Interviewer: What is the target?

Designer: A SufD family Fe-S cluster assembly protein from Faecalibaculum rodentium, possibly just one domain. The site is mostly strands, with hydrophobic side chains among charged ones. Every structure and binding effect here is computed, not measured.

Interviewer: The target sequence is MERRLTGRHDSTLEAENGRLELMAESGSHGALLLKAGGQVRTLDLSLRCDRDSELRVLILRESSDDLTITLSADVHSQADLKIGLLDLEKGFLEFRGEIRLKEPGASADLYTGELVGEGVRKKNDLQVVSETDHTFGNMHNFAVLHRAADYDMVAAGKIVKGARGSESHQETRVLTLDADHKTRVLPIL

The starting binder, 63 residues long, is MEFKLIKKFFGALVEFINDLIKANFSKDAQKDFFKILEKAEKKFEEEEKKFKKKEKKKKKKKK

Predicted starting complex, target first:
Amino acid sequence: MERRLTGRHDSTLEAENGRLELMAESGSHGALLLKAGGQVRTLDLSLRCDRDSELRVLILRESSDDLTITLSADVHSQADLKIGLLDLEKGFLEFRGEIRLKEPGASADLYTGELVGEGVRKKNDLQVVSETDHTFGNMHNFAVLHRAADYDMVAAGKIVKGARGSESHQETRVLTLDADHKTRVLPIL
Amino acid sequence: MEFKLIKKFFGALVEFINDLIKANFSKDAQKDFFKILEKAEKKFEEEEKKFKKKEKKKKKKKK
Repeated sequence: MERRLTGRHDSTLEAENGRLELMAESGSHGALLLKAGGQVRTLDLSLRCDRDSELRVLILRESSDDLTITLSADVHSQADLKIGLLDLEKGFLEFRGEIRLKEPGASADLYTGELVGEGVRKKNDLQVVSETDHTFGNMHNFAVLHRAADYDMVAAGKIVKGARGSESHQETRVLTLDADHKTRVLPIL
Repeated sequence: MEFKLIKKFFGALVEFINDLIKANFSKDAQKDFFKILEKAEKKFEEEEKKFKKKEKKKKKKKK
């Protein structure tokens, strides 16, 4: 499915299984609540934020069925992307994501909030890449773990060589509700 | 509301959700965001009740 975002736009969308392409037109201001229900096993989300656009996306998981999310985003000149996943469901999660800050002034924030239930595995492999000068990339990851939860978070903020004035920050915080977890967080510089 | 644990550890995520609500979301989308927060609060309330129930059992066994 393809959706072009123009002007000022707020919407709620029930995700379909498979590919979703979102294009925020130059100068647009878009906000989207994307619901991933029981009909969704894979969500391949492709975002394009054109010059001077602002795009806010929250992915809300609404099913305990196993879910794979792949995120690919290009953020162009002076565009601002904020995208998050809120996952409070029981069930396996695989979340792979790359946000590319393509041109000067591009900015992105990636948020995850995950509840990892007893005996549940949730795997995250996320990166924000500053490909040029004066870009700003941040990741904010939060997890609450039950007993025997398996939480895997690989979070990378990358600044390509020569990308002067670019900044990258990442935070991952984990709260355990039980002493018997064996999960590890791996930040990559 | 007494979500001290959630606010302590989910602080920045709660701020993001509030910023999303402020960032031109329609009234319909705002209602959905509030339902998300209610669902999260309910799940954590259930966990708190489990801890309180276990503490009451401890007191009874120490007769």

It has two helices joined by a loop. What happens with F16L, L20W, I36M and K39H?

Designer: This mutant is predicted to bind more weakly, and its placement is uncertain. Originally, binder Phe16 meets target Tyr111, binder Leu20 and Ile36 touch target leucines, and binder Lys39 pairs with target Glu89. Any of these changes could be responsible.

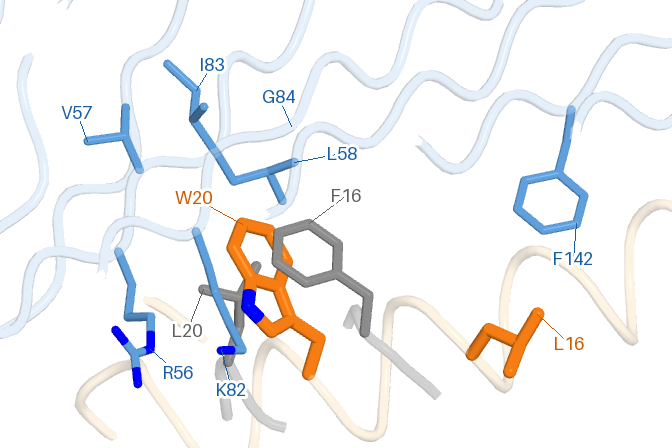
L20W and F16L near target Arg56, Leu58 and Lys82, with old side chains gray, new ones orange and target residues blue. In every panel, a dashed line is a polar contact in that particular model; a bond that most other predictions lack is treated as absent in the text.

Interviewer: What about F9Y and K60P?

Designer: The pair is predicted to bind more tightly and becomes the running best. In the first helix, Tyr9 keeps phenylalanine's contact with target Leu175 and adds Val144. Binder position 60 has no lasting contact either way, so tyrosine is the likelier cause.

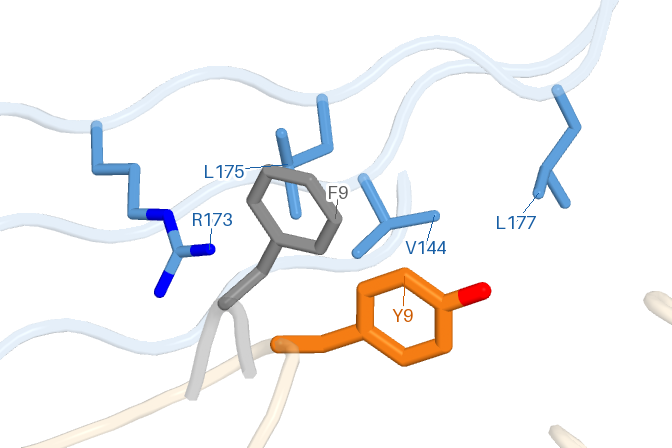
F9Y beside target Val144 and Leu175.

Interviewer: And F16L alone?

Designer: It is predicted to bind more weakly, with no reliable placement. The binder's ring lies against target Arg56, Lys82 and Tyr111. Leucine probably cannot cover those long side chains and the aromatic neighbor as well.

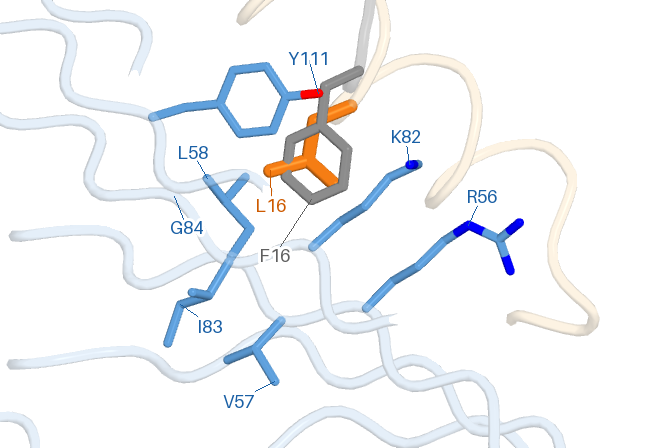
F16L beside target Arg56, Lys82 and Tyr111.

Interviewer: How do Y9W, N24V, A29W and F33M fare?

Designer: Together they are predicted to bind more weakly, and the pose is doubtful. Tryptophan may crowd target Val144, Leu175 or Thr12, while F33M removes a ring from target Leu33 and Leu58. These effects cannot be separated.

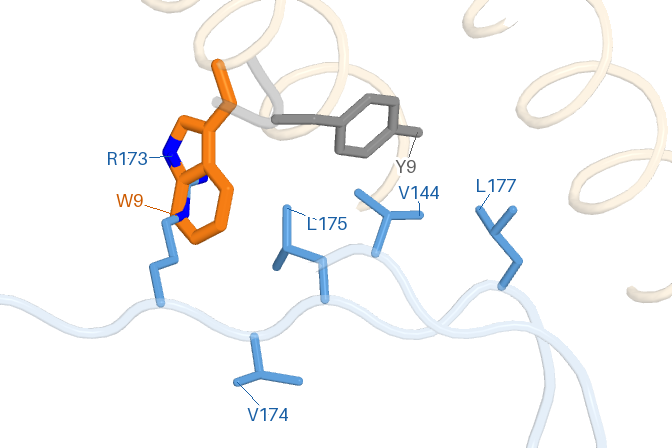
Y9W overlaid on the earlier pose, near target Val144 and Leu175.

Interviewer: What does L13I do?

Designer: This mutant is predicted to bind more tightly, making it the running best. Ile13 keeps leucine's contacts with target Tyr111 and Phe142 and adds Thr112. Nearby binder residues gain contacts too, suggesting that branching closer to the backbone seats the first helix better.

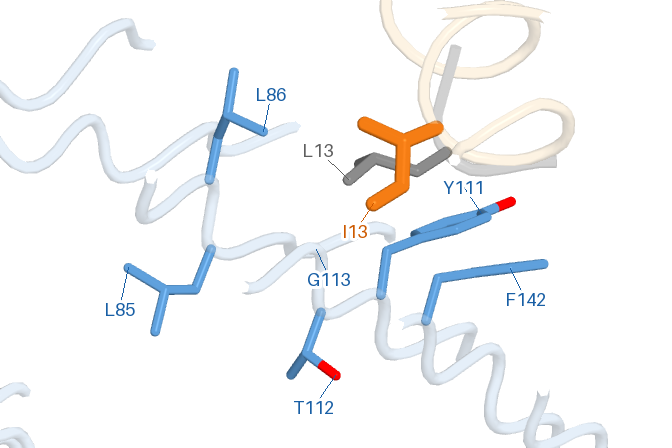
L13I beside target Tyr111, Thr112 and Phe142.

Interviewer: Suppose the changes are D32E and F51K?

Designer: The binder is predicted to bind far more weakly, without a dependable pose. In its second helix, Asp32 only grazes target Thr12 and Leu33, whereas Phe51 rests against target Leu177 and Asp178. Losing that ring may be the greater cost.

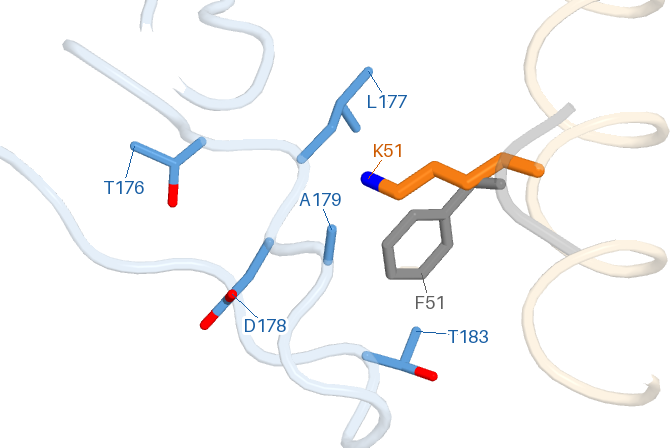
F51K overlaid on the earlier pose, near target Leu177 and Asp178.

Interviewer: And I13L with F25I?

Designer: That combination is predicted to bind more weakly. Leu13 keeps target Tyr111 but loses Thr112 and Phe142, consistent with the earlier preference for isoleucine. In the binder's loop, Ile25 keeps target Asp10 but loses Ala31.

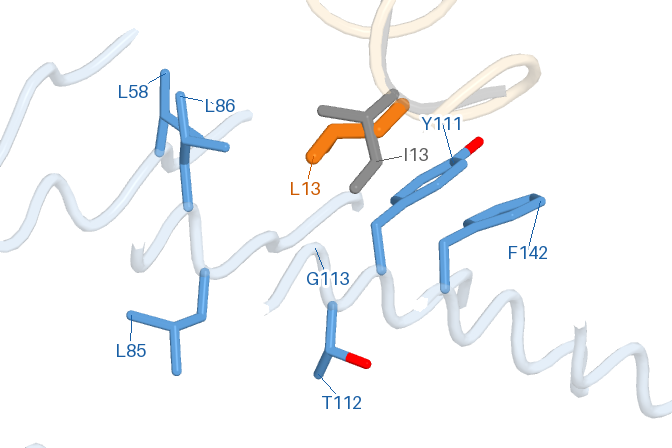
I13L among target Tyr111, Thr112 and Phe142.

Interviewer: What comes of F10L, N18M, F25K and K54E?

Designer: The mutant is predicted to bind more tightly and takes over as the running best. The contacts do not readily explain it. Leu10 retains only target Gly113 and Phe142 from a broad patch, Met18 has no stable partner, Lys25 just brushes target Arg8 and Asp10, and Glu54 nears the like-charged target Glu118. Binder Ile13 does gain target Leu85 and Leu86, perhaps because its smaller neighbor leaves room.

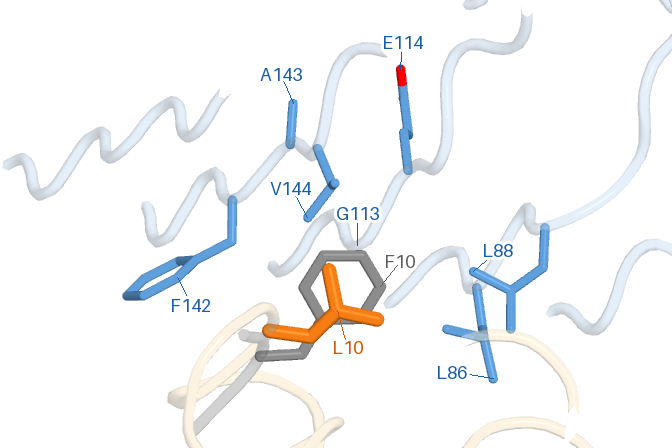
F10L beside target Leu86, Gly113 and Phe142.

Interviewer: How about F16M, N24L, K43Y and F51Y?

Designer: These are predicted to bind far more weakly, with the placement unresolved. Binder Phe16 spans target Arg56, Leu58, Lys82 and Tyr111, so its loss is a plausible cause. The other changes alter contacts with target Asp10, Leu115 and Leu177.

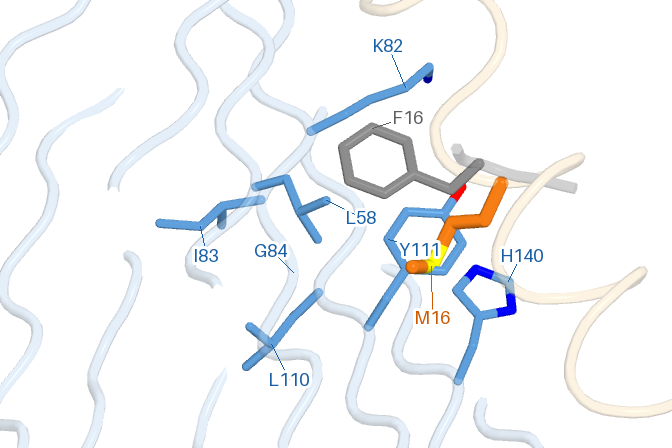
F16M overlaid on the earlier pose, near target Leu58, Lys82 and Tyr111.

Interviewer: And N24T, K42E, K58G and K63N?

Designer: Predicted binding is about the same, so the running best stands. Thr24 touches target Asp10 as asparagine does, and binder positions 42 and 63 make no lasting contact. Gly58 removes a positive charge near target Arg147, without evident net benefit.

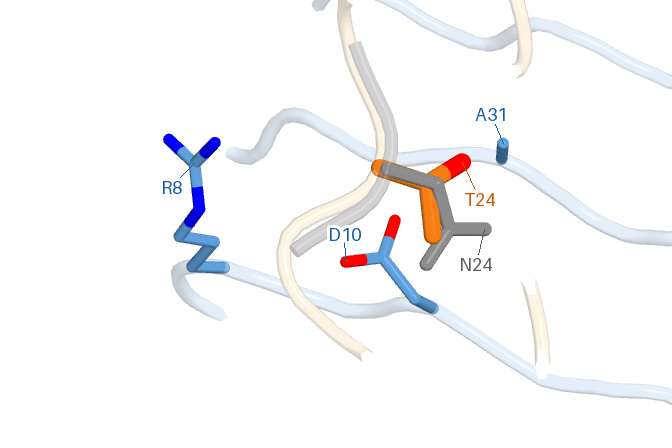
N24T near target Arg8, Asp10 and Ala31.

Interviewer: What about N24H by itself?

Designer: It is predicted to bind more weakly. Histidine keeps target Asp10 and adds Ala31, but binder Leu10 loses target Phe142 and binder Ile13 loses target Leu85. A ring in the loop may shift the first helix.

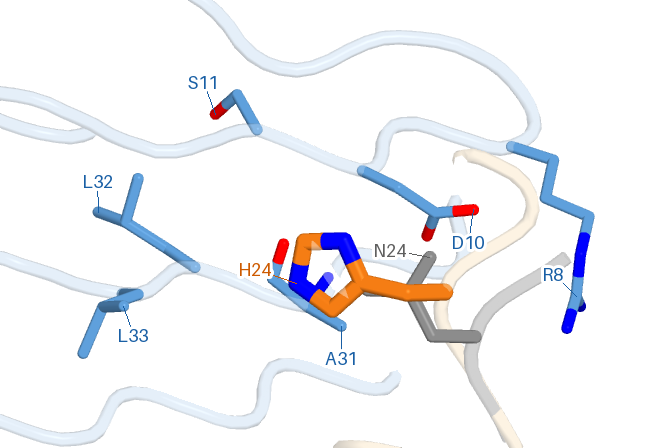
N24H beside target Asp10 and Ala31.

Interviewer: What follows from L10N, A12K, D32H and F51A?

Designer: This mutant is predicted to bind far more weakly, and its pose cannot be trusted. It puts polar groups where binder Leu10 and Ala12 meet target Phe142, and strips the ring from beside target Leu177. Each could disrupt hydrophobic packing.

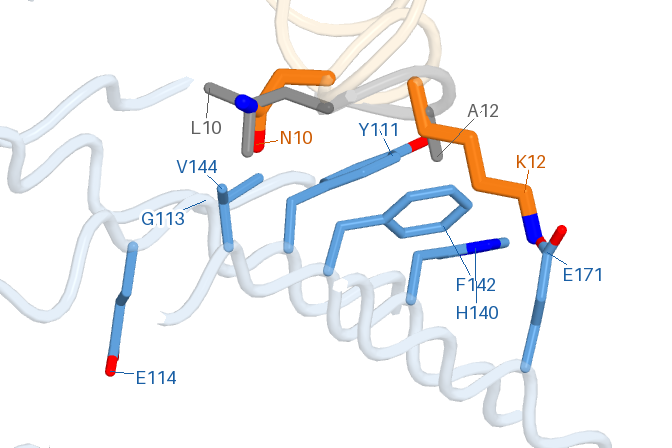
L10N and A12K overlaid on the earlier pose, near target Tyr111, His140 and Phe142.

Interviewer: And N24T, E48L, F51Y and K58G?

Designer: Predicted binding hardly moves, so none is kept. Thr24 now hydrogen-bonds to target Asp10, Tyr51 hydrogen-bonds to the backbone of target Leu177, and Leu48 skims that leucine. Extra hydrogen bonds need not help, since polar groups give up water to form them.

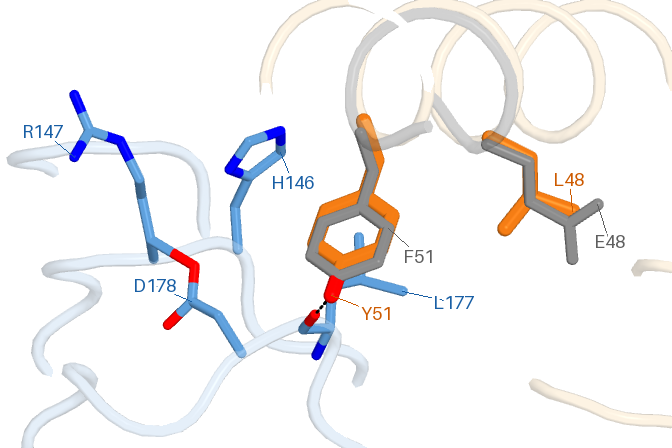
F51Y and E48L near target Leu177 and Asp178.

Interviewer: What happens with L20G and K58A?

Designer: The pair is predicted to bind far more weakly, with no convincing placement. Glycine removes the side chain touching target Arg56 and Leu58, and can destabilize a helix. Binder Lys58 has already been replaced without a net penalty, which points toward L20G.

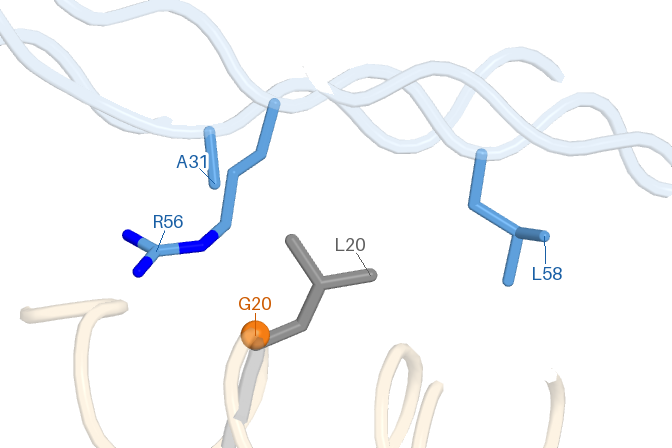
L20G beside target Ala31, Arg56 and Leu58.

Interviewer: How about A12G, I13K, A40K and K58E?

Designer: This set is predicted to bind far more weakly, leaving the pose uncertain. Binder Ile13 nestles against target Leu85, Leu86 and Tyr111, where burying a charge would probably be costly. A12G also removes a methyl group from beside target Phe142.

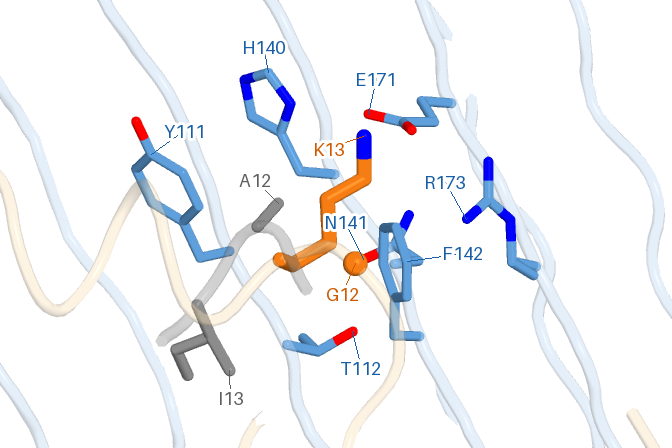
I13K and A12G overlaid on the earlier pose, near target Tyr111, Thr112 and Phe142.

Interviewer: And Y9F, L20K, A23D and F33I?

Designer: The mutant is predicted to bind far more weakly and has no clear placement. Y9F reverses part of an earlier gain, L20K brings positive charge toward target Arg56, and F33I shrinks the side chain against target Leu33 and Leu58. No single cause is isolated.

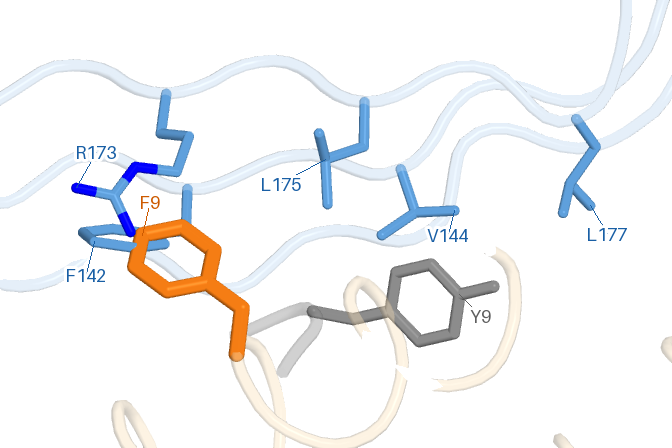
Y9F overlaid on the earlier pose, near target Val144 and Leu175.

Interviewer: What does F51Y do alone?

Designer: Predicted binding is essentially unchanged, and phenylalanine stays. Tyrosine preserves the contacts with target Leu177 and Asp178 and adds a hydrogen bond to that leucine's backbone, while first-helix contacts with target Phe142 and Leu58 lapse. Either ring appears acceptable.

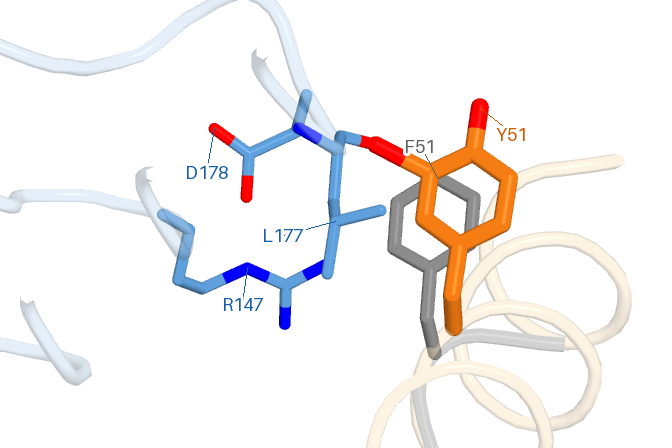
F51Y beside target Leu177 and Asp178.

Interviewer: And L20M, N24T, D32E and K63N?

Designer: This mutant is predicted to bind more tightly and becomes the running best. Flexible Met20 keeps target Arg56 and Leu58 and adds Ala31 and Val57. Thr24 hydrogen-bonds to target Asp10. Glu32, longer than aspartate, hydrogen-bonds to target Thr12 and forms a salt bridge with target Lys35. Binder Asp19 also pairs with target Arg56, while Asn63 stays unengaged. The credit cannot be divided.

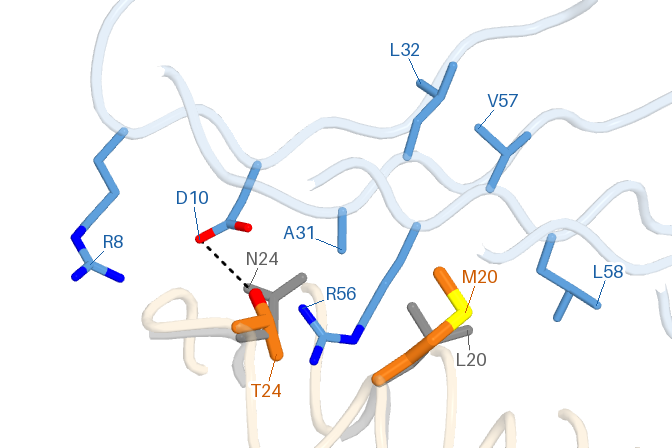
L20M and N24T near target Asp10, Ala31, Arg56 and Leu58.

Interviewer: Which design is best overall?

Designer: That one, which is predicted to bind far more tightly than the start, with a confidently modelled interface. It carries F9Y, F10L, L13I, N18M, L20M, N24T, F25K, D32E, K54E, K60P and K63N.

Its sequence is MEFKLIKKYLGAIVEFIMDMIKATKSKDAQKEFFKILEKAEKKFEEEEKKFKKEEKKKKPKKN

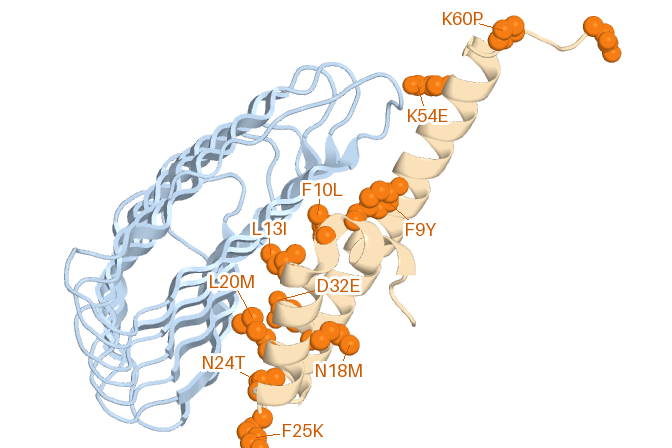
The final complex, with the target pale blue, the binder pale orange and side chains differing from the start as orange spheres.

Interviewer: So what does this target want?

Designer: The predictions favor a closely fitting hydrophobic face on the binder's first helix. The clearest preferences are Ile13 by target Tyr111 and Thr112, and aromatic Phe16 by target Arg56, Lys82 and Tyr111. Less certainly, they favor binder Tyr9 by target Val144 and Leu175, Leu10 and Ala12 by target Phe142, and Met20 by target Leu58.

Beyond that helix, they favor a small polar residue at binder position 24 by target Asp10, Glu32 by target Lys35, Phe33 by target Leu33, and a ring at binder position 51 by target Leu177. They argue against leucine at binder positions 13 and 16, histidine at 24 and, from combined changes only, glycine or charge in the hydrophobic face.